# A nanobody against the helical face of a small hydrophilic protein

The binder covers a mostly helical surface of its target, a small hydrophilic protein. Leucine, isoleucine, alanine and glycine form a nonpolar patch there, bordered by charged residues and a loop. All structures and outcomes here are computed predictions, not measured results.

Target sequence: MTEVFEQELRAQLALARRALLEARDAEDDHGAQAHAGRIAGLLRIAEQHGIAVPSRSGTEPEPQKES

The binder is a 126-residue nanobody with binding loops CDR1, CDR2 and CDR3.

Starting sequence: EVQLVESGGGLVQPGGSLRLSCAASGRSFDYYNLAWYRQAPGKGRELVAGITYLGSTDYADSVKGRFTISRDNAKNTLYLQMNSLRPEDTAVYYCAAEDIVDAVGDGFREEYFPYWGQGTLVTVSS

Computed backbone of the complex, before any changes:
Amino acid sequence: MTEVFEQELRAQLALARRALLEARDAEDDHGAQAHAGRIAGLLRIAEQHGIAVPSRSGTEPEPQKES
Amino acid sequence: EVQLVESGGGLVQPGGSLRLSCAASGRSFDYYNLAWYRQAPGKGRELVAGITYLGSTDYADSVKGRFTISRDNAKNTLYLQMNSLRPEDTAVYYCAAEDIVDAVGDGFREEYFPYWGQGTLVTVSS
């Protein structure tokens, strides 16, 4: 269940990122604002569940740790 | 691709004020989360203030009530108004930016920001 949830969250993030880029290219400011909000919401959910998300380049950021 | 250039640093006496600017080129800041960080000599870099693409702000406890972060998307510029400066505010100040399309976390953690300026030195001394 957790792995399916993570996969769906990451898939929705990828879709929202693509939609934002398409809205920017189309100069659709209303759409771009909506898609940016969707990305922010998905990131909040990911953080609440400890889910690492990929960057657009496909590389997950390593969290900075105090050691 | 965005490039950031800070300005406005300098030498100021305790109790004085400075206004830092961070000009961006390459892309519009409209959908970027932005922050100011600072690094004192011999110390790690710390968040001073952050501002989301919607204008929501967050401040380090040490600067609350004295510093104000703001943005002017029409000028593609981020600002930090610093009032009531203290010697402990002496540091190199950096602006940082993250395109929401590339964001990988919620909040203003240093590792979330791929774009950084070169820094501008603020010295608060008698």

Numbering is sequential along each chain rather than by an antibody scheme. Each round mutates the template, meaning the best binder so far, and is compared with it.

## 1. p.Val104Phe

The calculation strongly disfavors p.Val104Phe. In CDR3, Val104 rests against the target's Ser55 and Pro61, whereas phenylalanine cannot be placed reliably. The ring may be too bulky for this site.

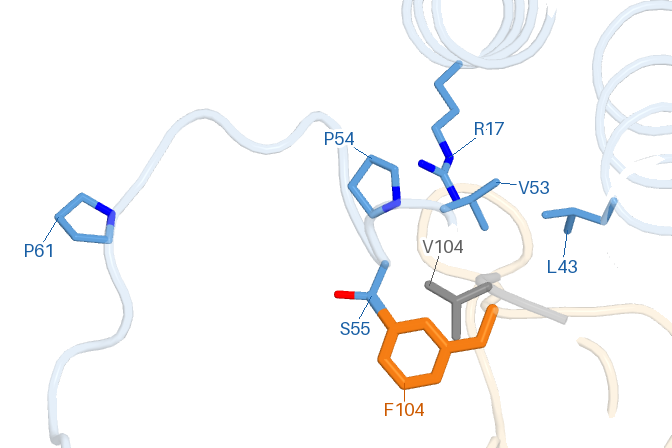
Mutation p.Val104Phe near target Ser55 and Pro61, with the old side chain gray, the new one orange and target residues blue. Each close-up shows one of several predicted models, with close polar atoms joined by dashes; some don't hold up in repeat predictions, and the text doesn't count them.

## 2. p.Val101Lys

With p.Val101Lys, computed binding goes down. Val101 of CDR3 nestles against target Arg17, Leu20, Leu21 and Arg56, and its backbone hydrogen-bonds to Arg17. Lysine's placement is uncertain, but a positive charge plausibly suits neither the leucines nor the arginines.

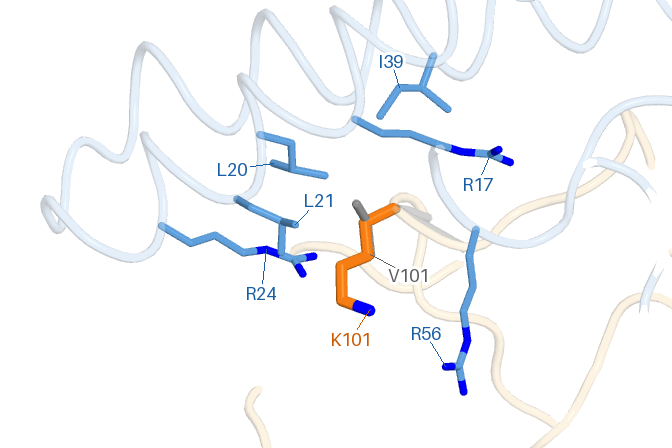
Mutation p.Val101Lys among target Arg17, Leu20, Leu21 and Arg56.

## 3. p.Val101Asp

The mutation p.Val101Asp comes out behind in the prediction. Aspartate also has no dependable modelled position, despite the target's nearby arginines. Since both charges lose to valine, nonpolar contact probably matters most here.

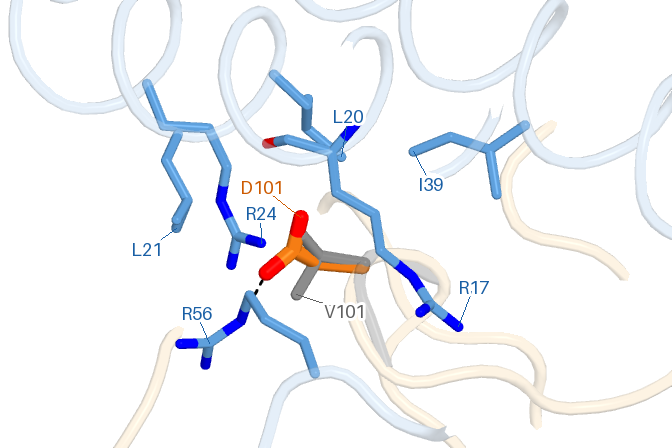
Mutation p.Val101Asp among target Arg17, Leu20, Leu21 and Arg56.

## 4. p.Ile100Val + p.Tyr112Val

The predicted effect of p.Ile100Val + p.Tyr112Val is negative. In CDR3, Ile100 touches target Ala36 and Ile39, while the shorter valine reaches only Ala36. Binder position 112 has no lasting contact before or after. Lost packing could explain the result, but the mutations cannot be separated.

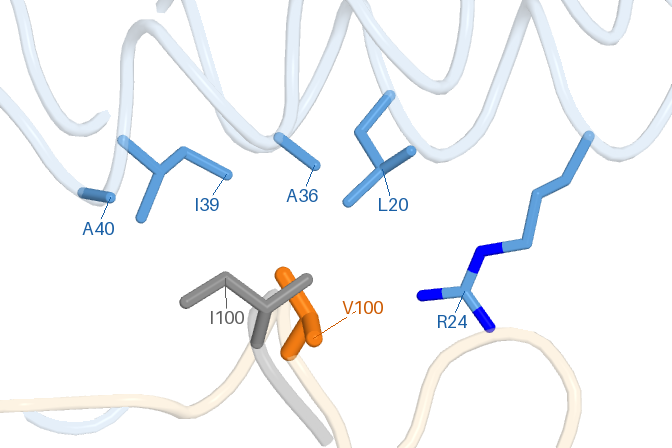
Mutation p.Ile100Val beside target Ala36 and Ile39.

## 5. p.Asp106His

Computed binding is about unchanged by p.Asp106His. Asp106 of CDR3 forms a salt bridge with target Arg44 but lies near the like charge of Glu47. Histidine touches both and hydrogen-bonds to Arg44, while binder Tyr31 loses contact with target Arg24. Relief of repulsion may offset the losses.

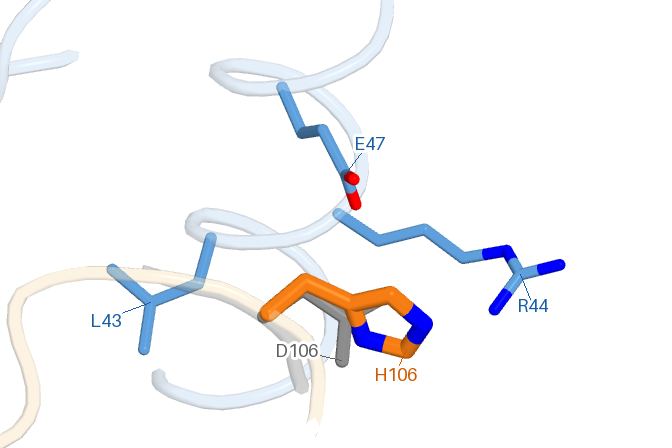
Mutation p.Asp106His beside target Leu43, Arg44 and Glu47.

## 6. p.Asp106Ile

With p.Asp106Ile, the modelled interaction gets stronger. Isoleucine gives up the salt bridge and lies against target Leu43, Arg44 and Glu47. Charged side chains have nonpolar stems, and covering these and the leucine without repelling Glu47 is a likely advantage. Ile106 enters the template.

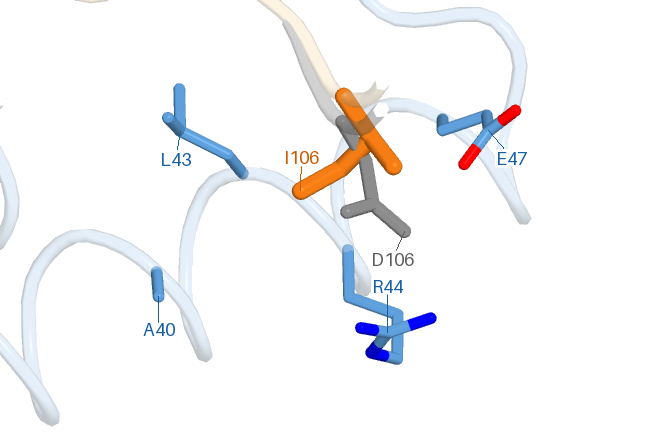
Mutation p.Asp106Ile with target Ala40, Leu43, Arg44 and Glu47.

## 7. p.Tyr31Ile

The mutation p.Tyr31Ile comes out about level in the prediction. In this template, Tyr31 of CDR1 covers target Ala32, Gln33 and Ala36 and hydrogen-bonds to the Gln33 backbone. Isoleucine meets Leu20, Arg24, Gln33 and Ala36 instead, and binder Ile100 gains contact with Ala36. The trade appears even, and tyrosine stays.

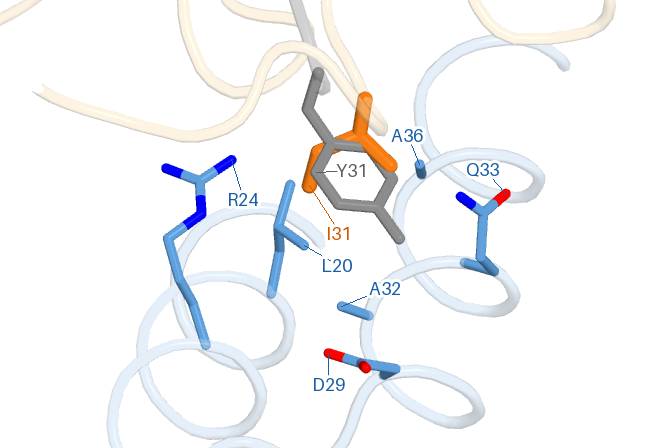
Mutation p.Tyr31Ile with target Leu20, Arg24, Ala32, Gln33 and Ala36.

## 8. p.Ile100Met + p.Ile106Gly

The pair p.Ile100Met + p.Ile106Gly is disfavored by the calculation. Methionine keeps contact with target Ile39 and adds Ala40, but glycine only grazes Leu43 and Glu47. Losing the packing of binder Ile106 is a plausible cost, although neither mutation is tested alone.

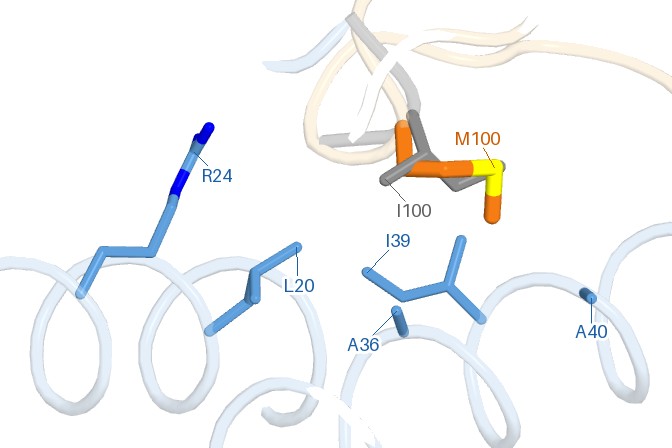
Mutation p.Ile100Met beside target Ile39 and Ala40.

## 9. p.Asp102Thr

Computed binding falls sharply with p.Asp102Thr. Asp102 of CDR3 forms a salt bridge with target Arg56, whereas threonine merely brushes Arg17. Binder Val101 also loses its contact with Arg56, suggesting that the charge pair holds this arginine in place for its neighbour.

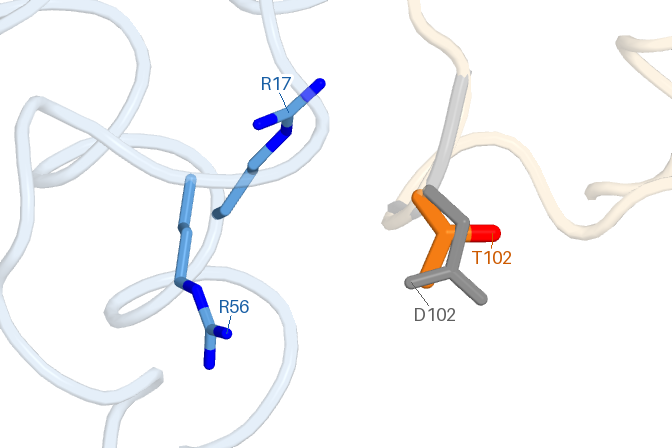
Mutation p.Asp102Thr with target Arg17 and Arg56.

## 10. p.Ile100Thr + p.Asp102Phe

Together, p.Ile100Thr + p.Asp102Phe come out far behind in the prediction. The template residues touch target Ile39 and pair with Arg56, respectively, and neither replacement can be positioned with confidence. Removing the charge may hurt as in round 9, and a polar threonine beside Ile39 could also contribute.

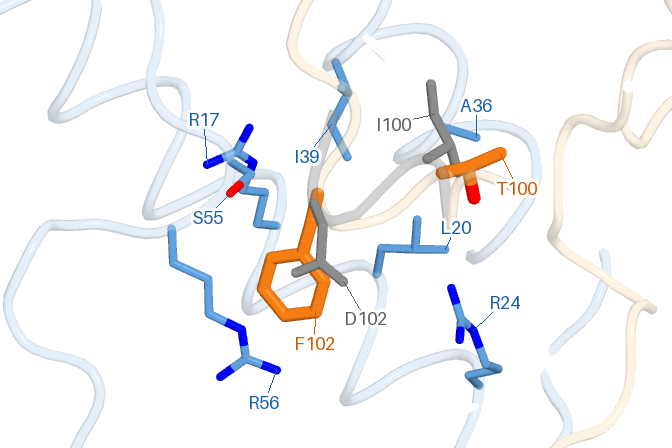
Mutations p.Ile100Thr + p.Asp102Phe with target Arg17, Ile39 and Arg56.

## 11. p.Ala103Val

With p.Ala103Val, the modelled interaction gets much weaker. This CDR3 residue keeps its backbone hydrogen bond to target Arg17 and adds contact with Leu43, while binder Ile100 gains target Leu20. These contacts do not explain the drop, though a branched side chain might strain the loop.

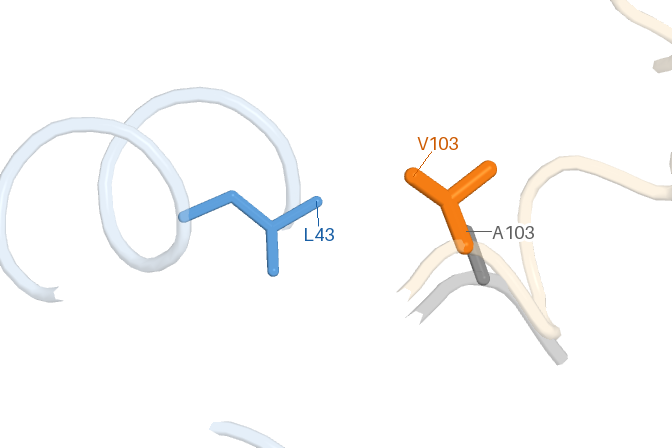
Mutation p.Ala103Val beside target Leu43.

## 12. p.Asp99Gln

The predicted effect of p.Asp99Gln is roughly neutral. Asp99 of CDR3 forms a salt bridge with target Arg24, and glutamine makes no persistent contact, while binder Val104 gains target Pro61. This bridge seems more dispensable than the one to Arg56. The template keeps aspartate.

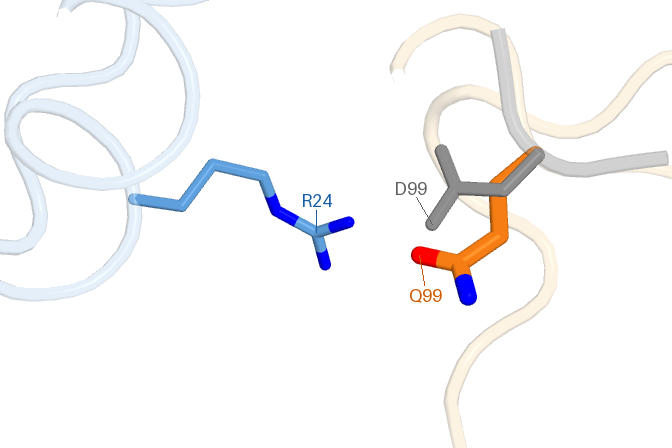
Mutation p.Asp99Gln beside target Arg24.

## 13. p.Phe29Ile + p.Tyr53Trp

The calculation favors p.Phe29Ile + p.Tyr53Trp. In CDR2, Tyr53 touches target Ala36 and hydrogen-bonds to the backbone of Ala36 and Gly37. Tryptophan trades that bonding for broader contact across Gln33, Ala36 and Gly37, where small residues leave room for a flat ring. Position 29 in CDR1 has no stable target contact in either form. Both mutations join the template, and the credit cannot be divided.

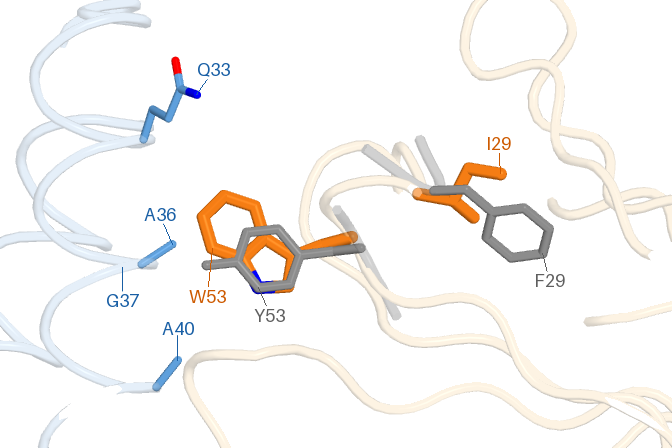
Mutations p.Phe29Ile + p.Tyr53Trp with target Gln33, Ala36 and Gly37.

## 14. p.Leu54Asp

Computed binding goes up with p.Leu54Asp. Leu54 of CDR2 only skims target Gln33, and aspartate has no consistent partner, so contacts leave the gain unexplained. A polar residue may simply suit an exposed position. Asp54 is carried forward.

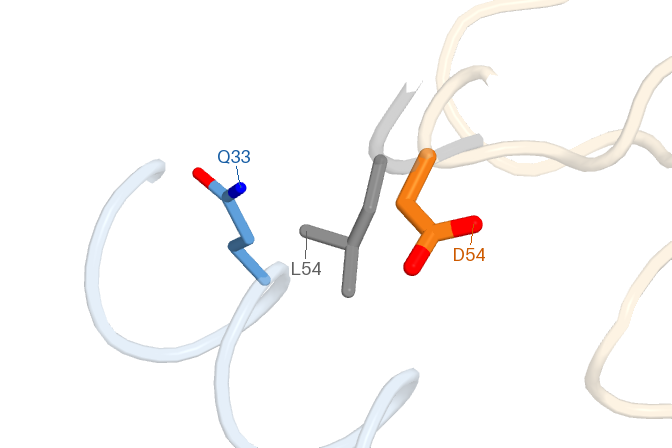
Mutation p.Leu54Asp near target Gln33.

## 15. p.Tyr115Ala

The prediction puts p.Tyr115Ala about even with the template. Neither residue at this CDR3 position holds a contact with the target, which may be why the ring is expendable. Tyrosine remains.

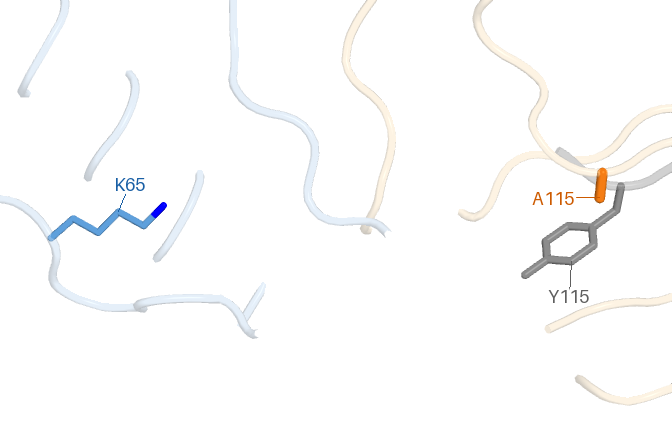
Mutation p.Tyr115Ala with target Lys65.

## 16. p.Ala103Trp

The predicted effect of p.Ala103Trp is strongly negative. The backbone bond to target Arg17 survives, and the ring meets Ala40 and Leu43. However, binder Ile100 shifts from target Ile39 to Ala36, and binder Ile106 from target Ala40 to Glu47. Taken with round 11, this suggests that the loop fits best with a small residue here.

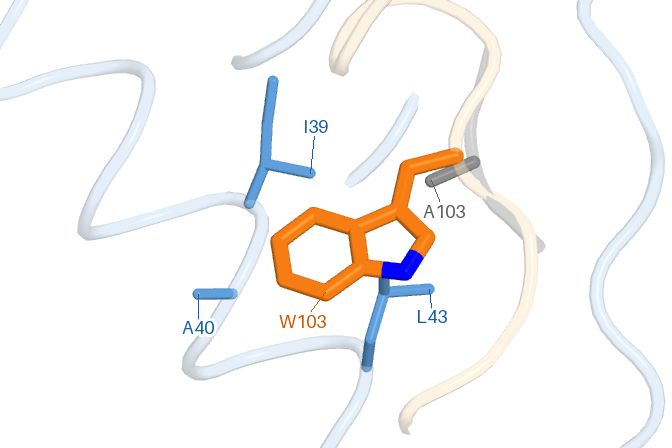
Mutation p.Ala103Trp beside target Ile39, Ala40 and Leu43.

## 17. p.Trp53Tyr

With p.Trp53Tyr, the modelled interaction stays about as strong. Tyrosine regains hydrogen bonding to the backbone of target Ala36 and Gly37 but leaves Gln33, and binder Ile106 loses target Ala40. Either ring seems to serve, which cautions against crediting round 13 to tryptophan alone. Trp53 is retained.

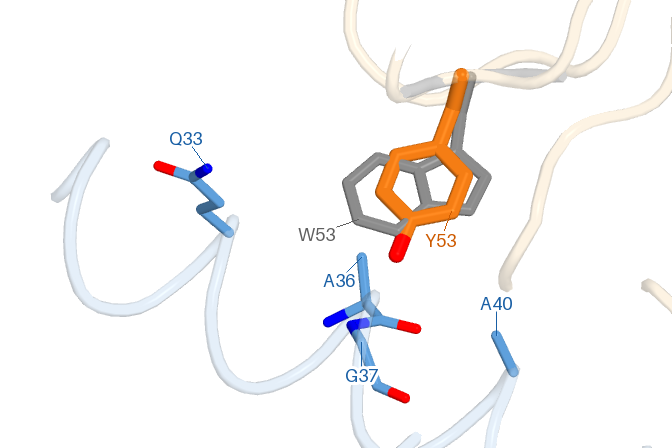
Mutation p.Trp53Tyr with target Gln33, Ala36, Gly37 and Ala40.

## 18. p.Tyr115Arg

Computed binding hardly moves with p.Tyr115Arg. Like tyrosine and alanine, arginine finds no lasting partner on the target, so this position appears tolerant. The template is unchanged.

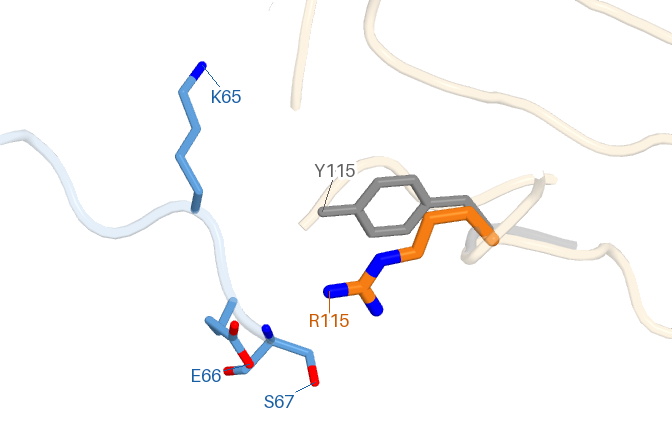
Mutation p.Tyr115Arg with target Lys65, Glu66 and Ser67.

## 19. p.Tyr31Phe

The calculation is largely indifferent to p.Tyr31Phe. Binder Tyr31 now lies against target Arg24, Ala32, Gln33 and Ala36 and hydrogen-bonds to the Asp29 backbone. Phenylalanine preserves the packing without that bond, so the hydroxyl probably adds little. Tyrosine stays.

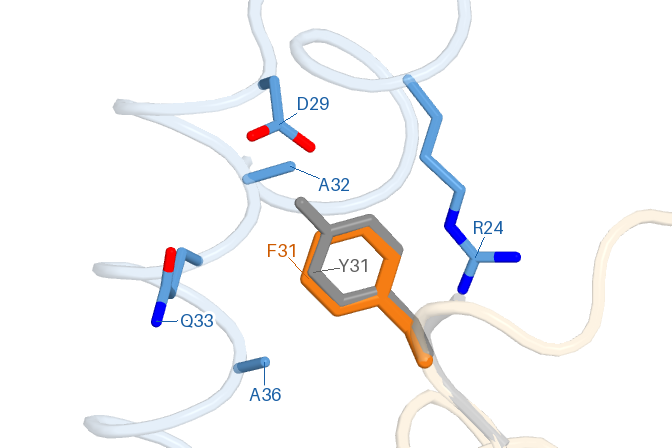
Mutation p.Tyr31Phe with target Arg24, Asp29, Ala32, Gln33 and Ala36.

## What this target wants from a binder

The best design carries p.Phe29Ile + p.Tyr53Trp + p.Leu54Asp + p.Asp106Ile. It comes out far ahead of the start in the prediction, and its interface is modelled with confidence.

Final sequence: EVQLVESGGGLVQPGGSLRLSCAASGRSIDYYNLAWYRQAPGKGRELVAGITWDGSTDYADSVKGRFTISRDNAKNTLYLQMNSLRPEDTAVYYCAAEDIVDAVGIGFREEYFPYWGQGTLVTVSS

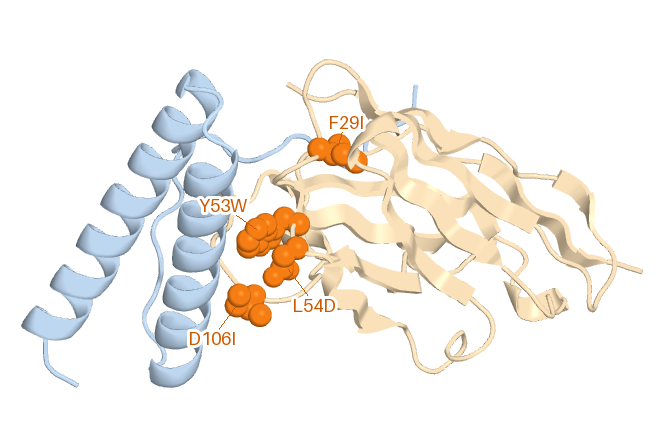
The final complex, with the target pale blue, the binder pale orange and side chains that differ from the start as orange spheres.

The predictions favor an interface carried mainly by CDR3, with medium-sized nonpolar side chains: Val101 on target Leu20 and Leu21, Val104 on Ser55, and Ile106 on Ala40, Leu43 and Arg44. Binder Ile100 on target Ile39 fits this pattern, though it is only mutated in pairs. They also favor an acidic residue at binder position 102, facing target Arg56, and a small one at 103, whose backbone bonds to target Arg17.

Around target Ala36, the predictions accept tyrosine, phenylalanine or isoleucine at binder position 31 and tyrosine or tryptophan at 53. They prefer aspartate to leucine at 54, and tolerate the changes tried at 99 and 115.

The changes to avoid, by these calculations, are a charge at binder position 101, loss of the aspartate at 102, and extra bulk at 103 or 104.